Designing an antibody Fv against a VapC family toxin

A histidine on one of the target's helices sits between the third CDR loops of both antibody chains, touched by each. The target is a type II toxin-antitoxin system VapC family toxin from Chloroflexota, and the binder is a 223-residue antibody Fv. Nothing here is measured: structures and outcomes alike come from computational prediction.

Target sequence: MREIFADACFWIAFLNPRDAWHEVARLLYREYSSRRILTSEMVLAETLNFMSGYGAQGRLAAVNLIRGFEHTTNVKVAPQSSEQFWNAVDLYNSRPDQEWGFVDCASFQLMQAYGIREALTNDHHFTQAGFTILM

Starting design: VH: EVQLVESGGGLVQPKGSLKLSCAASGFTFSEYNMNWVRQAPGKGLEWVARIRDKDHNYVTYYADSVKDRFTISRDDSQSMLYLQMNNLKTEDTAMYYCVRSGFDYWGQGTSVTVSS VL: DIQMTQSPASLSASVGETVTITCRASGNIGENLAWFQQKQGKSPQLLVYNAEILADGVPSRFSGSGSGTQYSLKINSLQPEDFGSYYCQHYYYSSVTFGGGTKLEIK

Computed backbone of the complex, before any changes:
Amino acid sequence: MREIFADACFWIAFLNPRDAWHEVARLLYREYSSRRILTSEMVLAETLNFMSGYGAQGRLAAVNLIRGFEHTTNVKVAPQSSEQFWNAVDLYNSRPDQEWGFVDCASFQLMQAYGIREALTNDHHFTQAGFTILM
Amino acid sequence: EVQLVESGGGLVQPKGSLKLSCAASGFTFSEYNMNWVRQAPGKGLEWVARIRDKDHNYVTYYADSVKDRFTISRDDSQSMLYLQMNNLKTEDTAMYYCVRSGFDYWGQGTSVTVSS
Amino acid sequence: DIQMTQSPASLSASVGETVTITCRASGNIGENLAWFQQKQGKSPQLLVYNAEILADGVPSRFSGSGSGTQYSLKINSLQPEDFGSYYCQHYYYSSVTFGGGTKLEIK
Repeated sequence: MREIFADACFWIAFLNPRDAWHEVARLLYREYSSRRILTSEMVLAETLNFMSGYGAQGRLAAVNLIRGFEHTTNVKVAPQSSEQFWNAVDLYNSRPDQEWGFVDCASFQLMQAYGIREALTNDHHFTQAGFTILM
Repeated sequence: EVQLVESGGGLVQPKGSLKLSCAASGFTFSEYNMNWVRQAPGKGLEWVARIRDKDHNYVTYYADSVKDRFTISRDDSQSMLYLQMNNLKTEDTAMYYCVRSGFDYWGQGTSVTVSS
Repeated sequence: DIQMTQSPASLSASVGETVTITCRASGNIGENLAWFQQKQGKSPQLLVYNAEILADGVPSRFSGSGSGTQYSLKINSLQPEDFGSYYCQHYYYSSVTFGGGTKLEIK
């Protein structure tokens, strides 16, 4: 079974009913429920930070999503490590020709380490890095 | 095929002890959090305990009703889940189910009766 | 400390009818809710998770819905094999709580 990666824009779209990609994110989550979905603590930190401006309900929605991941049969959250952090800093620094954010760099390295080629994201930086986007 | 097979149930007196086992097969056991759920005769379901996977340092959680009396543990090399039950009470009488995270696969249960 | 209130406690219905079972949480659980079916003398079986996602192999006549504190399981066109007990469950990494159950009986 090939795994797929989930980026912060996917989780934000899933959580926020006013997001232009909300219905797509909800549909994709159901359609990929039989696949292993990898995400990371860095991605979830980015998601939480983004949702911080959406009032008490938006903040609670993000917390509840994350609290529920251990029950889901197909979502794995990769723990953050200092090694991952510094490896991502090195990638970030090595591509001054790109506009890749820090968390994207960490995600690319994680996907490569797990042999994952597909991502639940609409971020074209993933395509630039050689991955297939699914949104 | 995912299988969870509980064993070790039986009749025990109050304040006694019993250790339940669950043999897992058909999936990568070490990647799953594991749970015990119980059901008293004629009653509903009650979650008892959870142990997280290796990536989360095997952290454990317990229902208040069993805290400090029950200990959940696992042996990933043998794909075994355990529940050590001490200081048993009559209200611990139930069918005990082994359940993996996602709650998509349950064992058939092992019966524990705590009676004088 | 989230409590789950499931209603009704029992329900009688005929084959072919549509039934709805509800579950109310004491606080917002963010769609971290599952539904289970338990037939007499058998282990529970997962029907729905994340409030609305059908588990593998579950017939499409089952559907889950809801958000926040209010959730429902709907069974369209009830079949003989659907009789038994139904439980809702809320879940986090640190705790799991089941509703009190609904016994669905043939009329």

Numbering runs sequentially along each chain and follows no antibody scheme. At the start, that histidine, target His71, meets heavy-chain Gly102 and Phe103 and light-chain Gln89 and Tyr91. Its neighbour Glu70 forms a salt bridge with heavy-chain Arg52, while target Arg26, Arg36 and Lys76 pair with acidic binder residues.

1. What is the net effect on binding of light-chain Y49H and N50H? Prediction: a net gain over the starting design. In CDR-L2, Asn50 hydrogen-bonds to target Tyr29, whereas His50 lies against both Tyr29 and Phe14. Framework position 49 only grazes target Ser33 either way. Elsewhere, heavy-chain Arg50 gains a salt bridge to target Glu70, heavy-chain Phe103 leaves target His71, and light-chain Tyr93 loses its backbone bond to target Arg67. A ring plausibly suits the aromatic patch, though neither change is tested alone. Both carry forward.

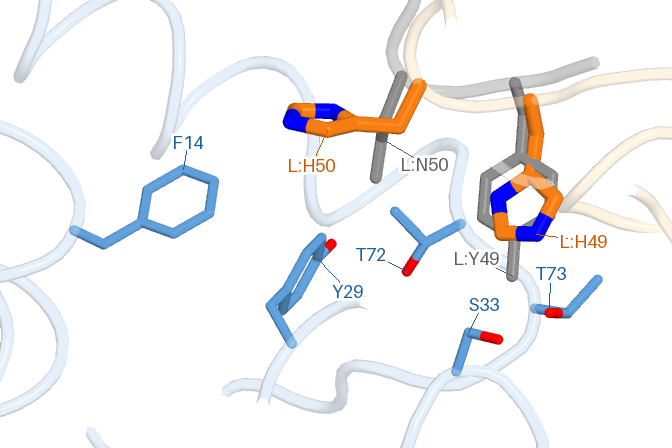
Light-chain N50H and Y49H beside target Phe14, Tyr29 and Ser33, with old side chains gray, new ones orange and target residues blue. Only one of the repeated predictions is pictured each time, with dashes for its possible hydrogen bonds; some don't hold up in repeat predictions, and the text doesn't count them.

2. Do heavy-chain N33R and light-chain N28F hold the target more firmly than the best design so far does? Prediction: no, less firmly. In CDR-H1, Arg33 keeps the asparagine's hydrogen bond to the target Glu70 backbone, adds packing and a salt bridge there, and bonds to the Thr72 backbone. However, heavy-chain Arg50 loses its own bridge, so the arginines may compete. In CDR-L1, Phe28 still rests on target Leu60 but loses the backbone hydrogen bond to Asn64. Despite some contacts restored elsewhere, the variant is dropped.

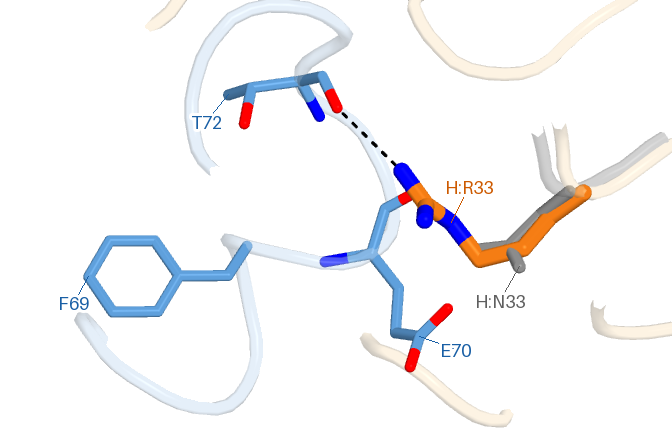
Heavy-chain N33R with target Phe69, Glu70 and Thr72.

3. Does the variant with heavy-chain Y32H and light-chain E31D show enhanced affinity over the best design so far? Prediction: no, greatly diminished. Beforehand, Tyr32 in CDR-H1 only brushes target Arg36 and Thr73, while Glu31 in CDR-L1 forms a salt bridge with target Arg26. The shorter aspartate may fail to reach, but the variant cannot be placed reliably on the target, so this is conjecture. Neither change is kept.

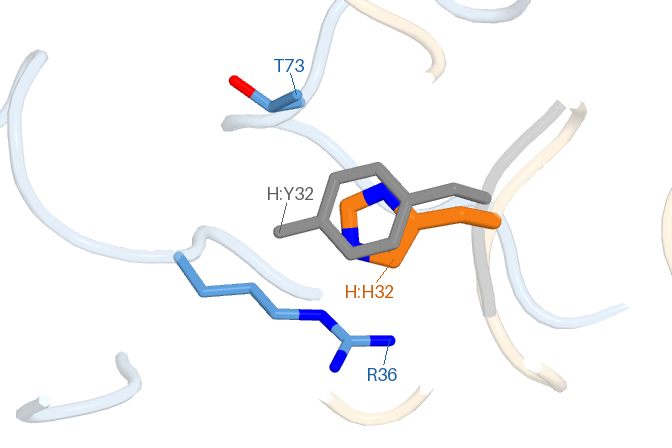
Heavy-chain Y32H with target Arg36 and Thr73.

4. Do light-chain Y92H and Y93T weaken or strengthen the binder's grip? Prediction: neither, it is essentially unchanged. In CDR-L3, Tyr92 skims target Arg67 and His71, whereas His92 settles against Asn64. Next door, Thr93 trades the tyrosine's packing against target Arg67 for a backbone hydrogen bond to His71. Gains and losses may cancel, and the best design so far stands.

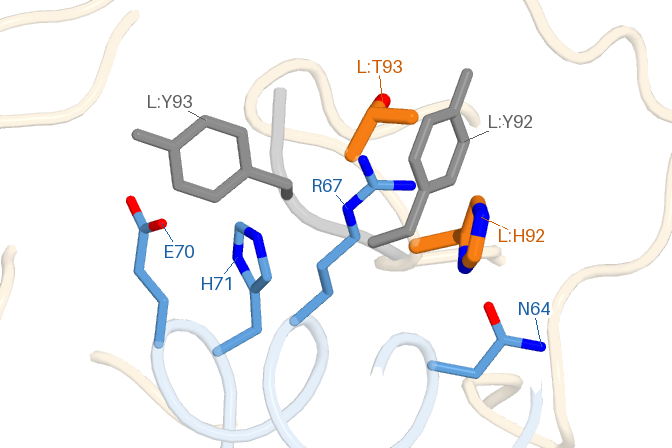
Light-chain Y92H and Y93T with target Asn64, Arg67, Glu70 and His71.

5. Can the variant with heavy-chain D55W and light-chain Y92V out-bind the best design so far? Prediction: yes, it can. In CDR-H2, Asp55 offers a salt bridge to target Lys76. Trp55 instead spreads across target Leu38, Lys76, Val77, Ala78, Pro79 and Tyr114, a largely nonpolar surface built mostly from strands. Light-chain Val92 replaces the tyrosine's glancing contacts with packing against target Asn64, and heavy-chain Glu31 gains a backbone hydrogen bond to target Lys76. Burying that surface under an indole ring is a likely benefit, though the valine may contribute. Both changes carry forward.

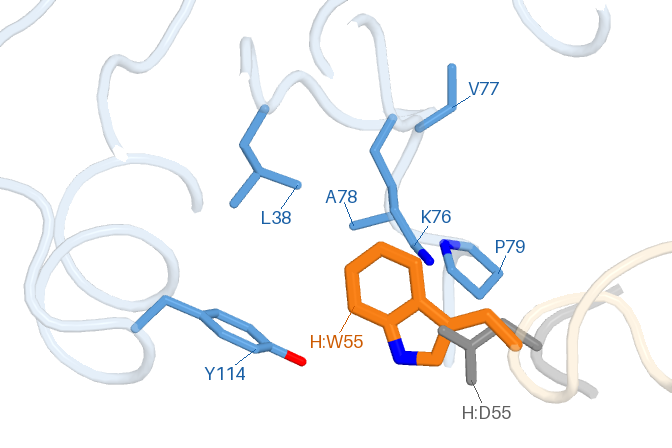
Heavy-chain D55W with target Leu38, Lys76, Val77, Ala78, Pro79 and Tyr114.

6. What happens to binding overall with light-chain Y93E and V96S? Prediction: a net loss. In CDR-L3, Glu93 retains a backbone hydrogen bond to target His71 but gives up the tyrosine's packing against Arg67, forming no salt bridge in return. Ser96 hydrogen-bonds to target His71, which the valine hardly reaches. Heavy-chain Arg50 switches from packing to hydrogen bonding at that histidine, and heavy-chain Asp104 leaves target Thr73. The new polar bonds may not repay the cost of shedding water. The variant is set aside.

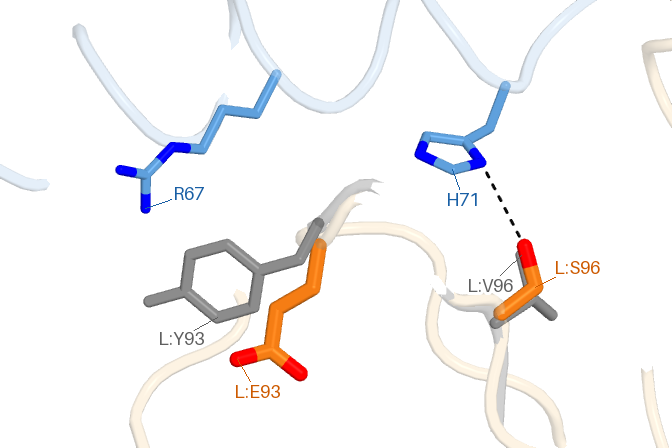
Light-chain Y93E and V96S with target Arg67 and His71.

7. Is the target bound more firmly after heavy-chain R52L and light-chain I29V? Prediction: no, far less firmly. Arg52 in CDR-H2 lies along target Glu70 and pairs with its charge, but Leu52 makes no lasting contact. Heavy-chain Arg50 also loses its bridge to that glutamate, and light-chain Val92 comes off target Asn64. Position 29 in CDR-L1 stays at the fringe of Asn64 either way. Lost charge pairing is the likeliest cause, apparently outweighing contacts gained elsewhere. Both changes are discarded.

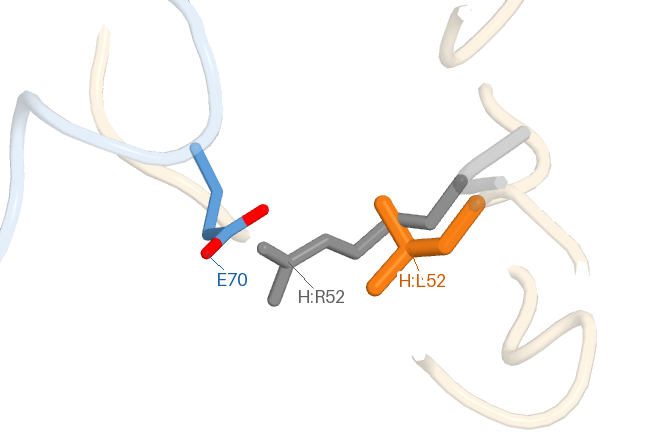
Heavy-chain R52L with target Glu70.

8. Is affinity enhanced by heavy-chain G102L and light-chain N32E? Prediction: no, sharply diminished. Gly102 in CDR-H3 bonds backbone to backbone with target His71, and Asn32 in CDR-L1 bonds to the backbone of target Asn64. The variant has no dependable bound structure. Leucine may crowd the close approach that glycine allows, and glutamate cannot donate a hydrogen bond as asparagine can, so either could be responsible. Neither is kept.

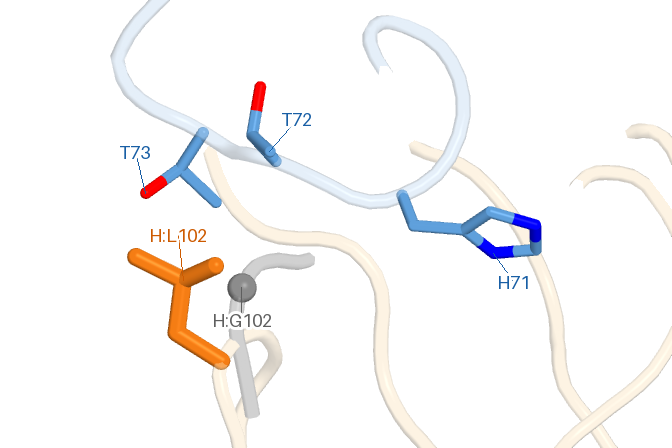
Heavy-chain G102L with target His71, Thr72 and Thr73.

9. Does the grip tighten or loosen with heavy-chain E31R and light-chain I53R? Prediction: it loosens greatly. Glu31 in CDR-H1 has a salt bridge to target Arg36 and a backbone hydrogen bond to Lys76, while Ile53 in CDR-L2 leans on target Tyr29 and Arg30. Where the new side chains end up is uncertain, but both put positive charge at positions facing target arginines, which suggests repulsion. The best design so far stays.

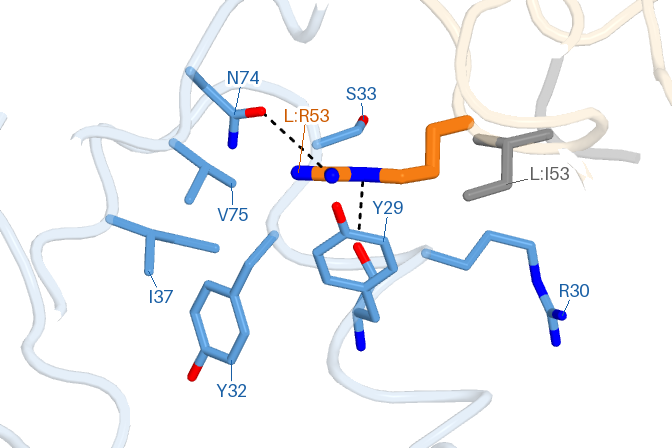
Light-chain I53R with target Tyr29, Arg30 and Ser33.

10. Can the variant with heavy-chain H56Y and light-chain Y91Q bind more tightly than the best design so far? Prediction: yes, it can. Tyr56 in CDR-H2 hydrogen-bonds to the target Val77 backbone, just as the histidine does, and Gln91 in CDR-L3 takes over the tyrosine's packing against target His71. These preserved contacts do not explain the gain. Nearby, light-chain Tyr93 adds a hydrogen bond to target Arg67, and light-chain Val92 gains packing against target His71 as heavy-chain Arg50 loses it, so CDR-L3 may sit more snugly. Both changes carry forward.

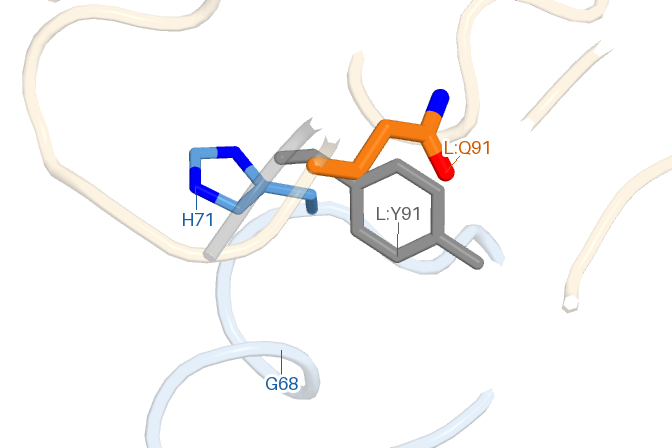
Light-chain Y91Q with target Gly68 and His71.

11. What is the net effect of heavy-chain Y56D and light-chain E52D? Prediction: a large loss in binding. Asp56 in CDR-H2 forfeits the bond to the target Val77 backbone and finds no stable partner. In CDR-L2, Asp52 forms salt bridges with target Arg26 and Arg30, where the glutamate only grazes Arg30. Such bridges may be worth little if exposed to water, though this pair of changes cannot show which does the harm. The variant is dropped.

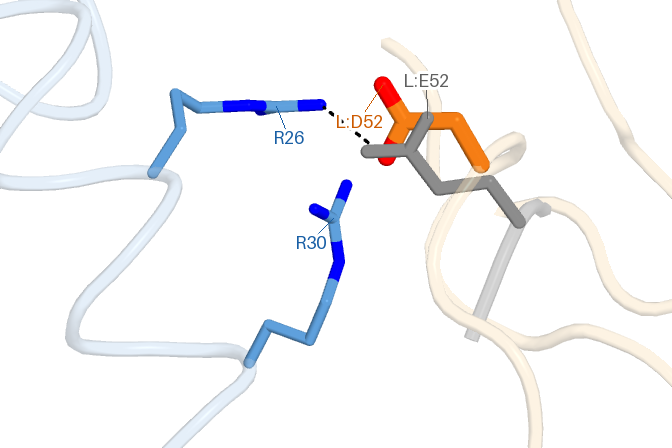
Light-chain E52D with target Arg26 and Arg30.

12. Do heavy-chain R52S and light-chain G30L leave the target more firmly held? Prediction: no, much less firmly. Serine removes the CDR-H2 arginine that pairs with target Glu70, and leucine adds bulk in CDR-L1 where Gly30 just reaches target Asn64. No reliable binding arrangement emerges. The result fits a need for Arg52, as in variant 7, although crowding by the leucine is also possible. Neither change stays.

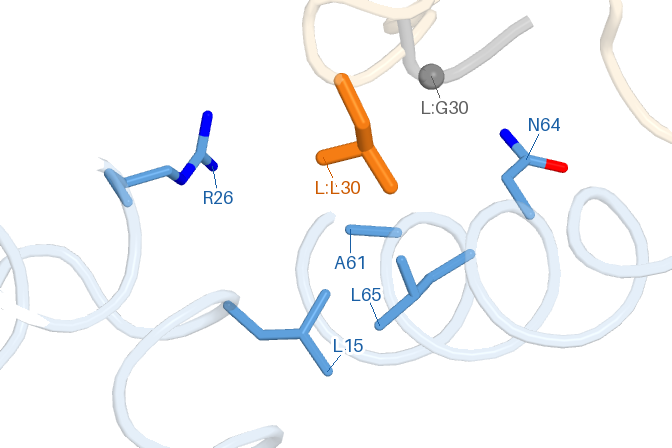
Light-chain G30L with target Leu15, Arg26, Ala61, Asn64 and Leu65.

13. Does affinity rise with heavy-chain Y32R and light-chain D56Y? Prediction: no, it falls. In CDR-H1, Arg32 presses against target Thr73 and bonds to its backbone, where the tyrosine makes only light contact. In CDR-L2, Tyr56 loses the aspartate's faint touch on target Ser34. The contacts alone do not account for the decline, though positive charge near target Arg36 may be costly. The variant is set aside.

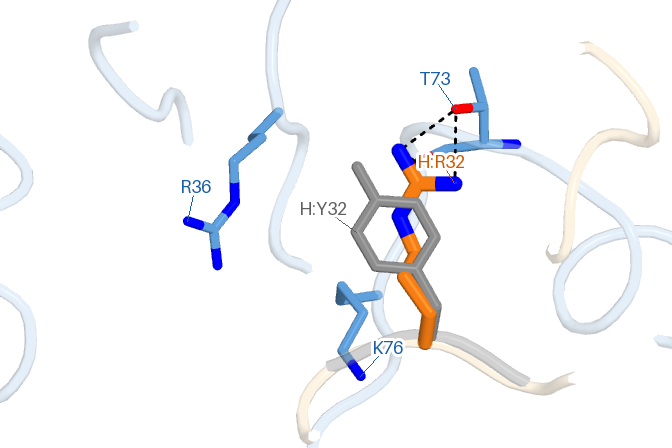
Heavy-chain Y32R with target Arg36, Thr73 and Lys76.

14. Do heavy-chain W55K and S101A strengthen or weaken the grip? Prediction: they weaken it severely. Trp55 covers the patch around target Val77, while Ser101 in CDR-H3 skims target Glu70 through Thr73. The variant's placement is too uncertain to assign contacts. Lysine probably covers that patch poorly and may be repelled by target Lys76, although the alanine could also matter. Both changes are discarded.

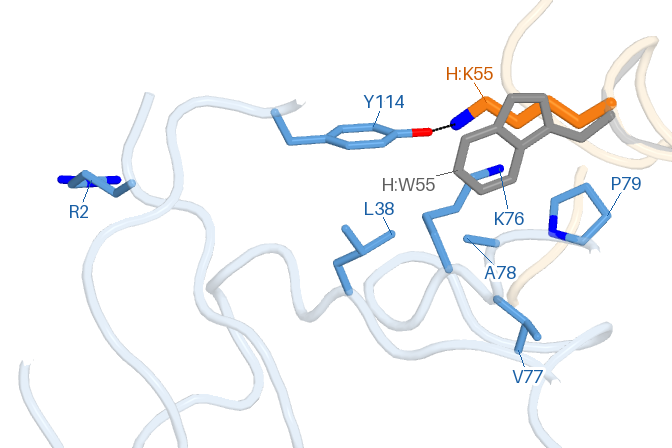
Heavy-chain W55K with target Leu38, Lys76, Val77, Pro79 and Tyr114.

The best design overall is variant 10, carrying heavy-chain D55W and H56Y and light-chain Y49H, N50H, Y91Q and Y92V. It is predicted to bind far better than the start, and its interface is modelled with confidence.

Final design: VH: EVQLVESGGGLVQPKGSLKLSCAASGFTFSEYNMNWVRQAPGKGLEWVARIRDKWYNYVTYYADSVKDRFTISRDDSQSMLYLQMNNLKTEDTAMYYCVRSGFDYWGQGTSVTVSS VL: DIQMTQSPASLSASVGETVTITCRASGNIGENLAWFQQKQGKSPQLLVHHAEILADGVPSRFSGSGSGTQYSLKINSLQPEDFGSYYCQHQVYSSVTFGGGTKLEIK

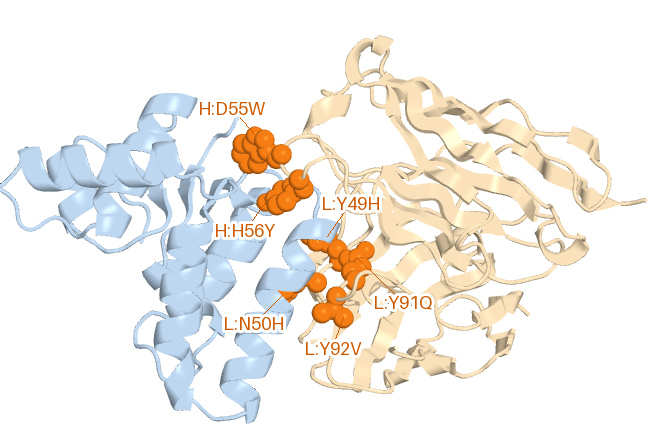
The final complex, with the target pale blue, the binder pale orange and side chains that differ from the start as orange spheres.

What, then, does this target want? Since the changes come in pairs, each position's role is an inference. On the heavy chain, the predictions favor tryptophan at 55 over the target's nonpolar strand surface, tyrosine at 56 by the target Val77 backbone, arginines at 50 and 52 for target Glu70, and glycine at 102 against target His71. On the light chain, they favor histidine at 50 and isoleucine at 53 around target Tyr29, asparagines at 28 and 32 for target Asn64, and Gln91, Val92, Tyr93 and Val96 along the helix bearing target His71. Glutamate at position 31 of each chain meets the target's arginines.

The predictions disfavor removing heavy-chain Arg52, placing positive charge near target Arg30, Arg36 or Lys76, and replacing interface glycines with bulky residues. They also caution against judging a change by its added hydrogen bonds or salt bridges, since several variants gain these and are still expected to bind more weakly.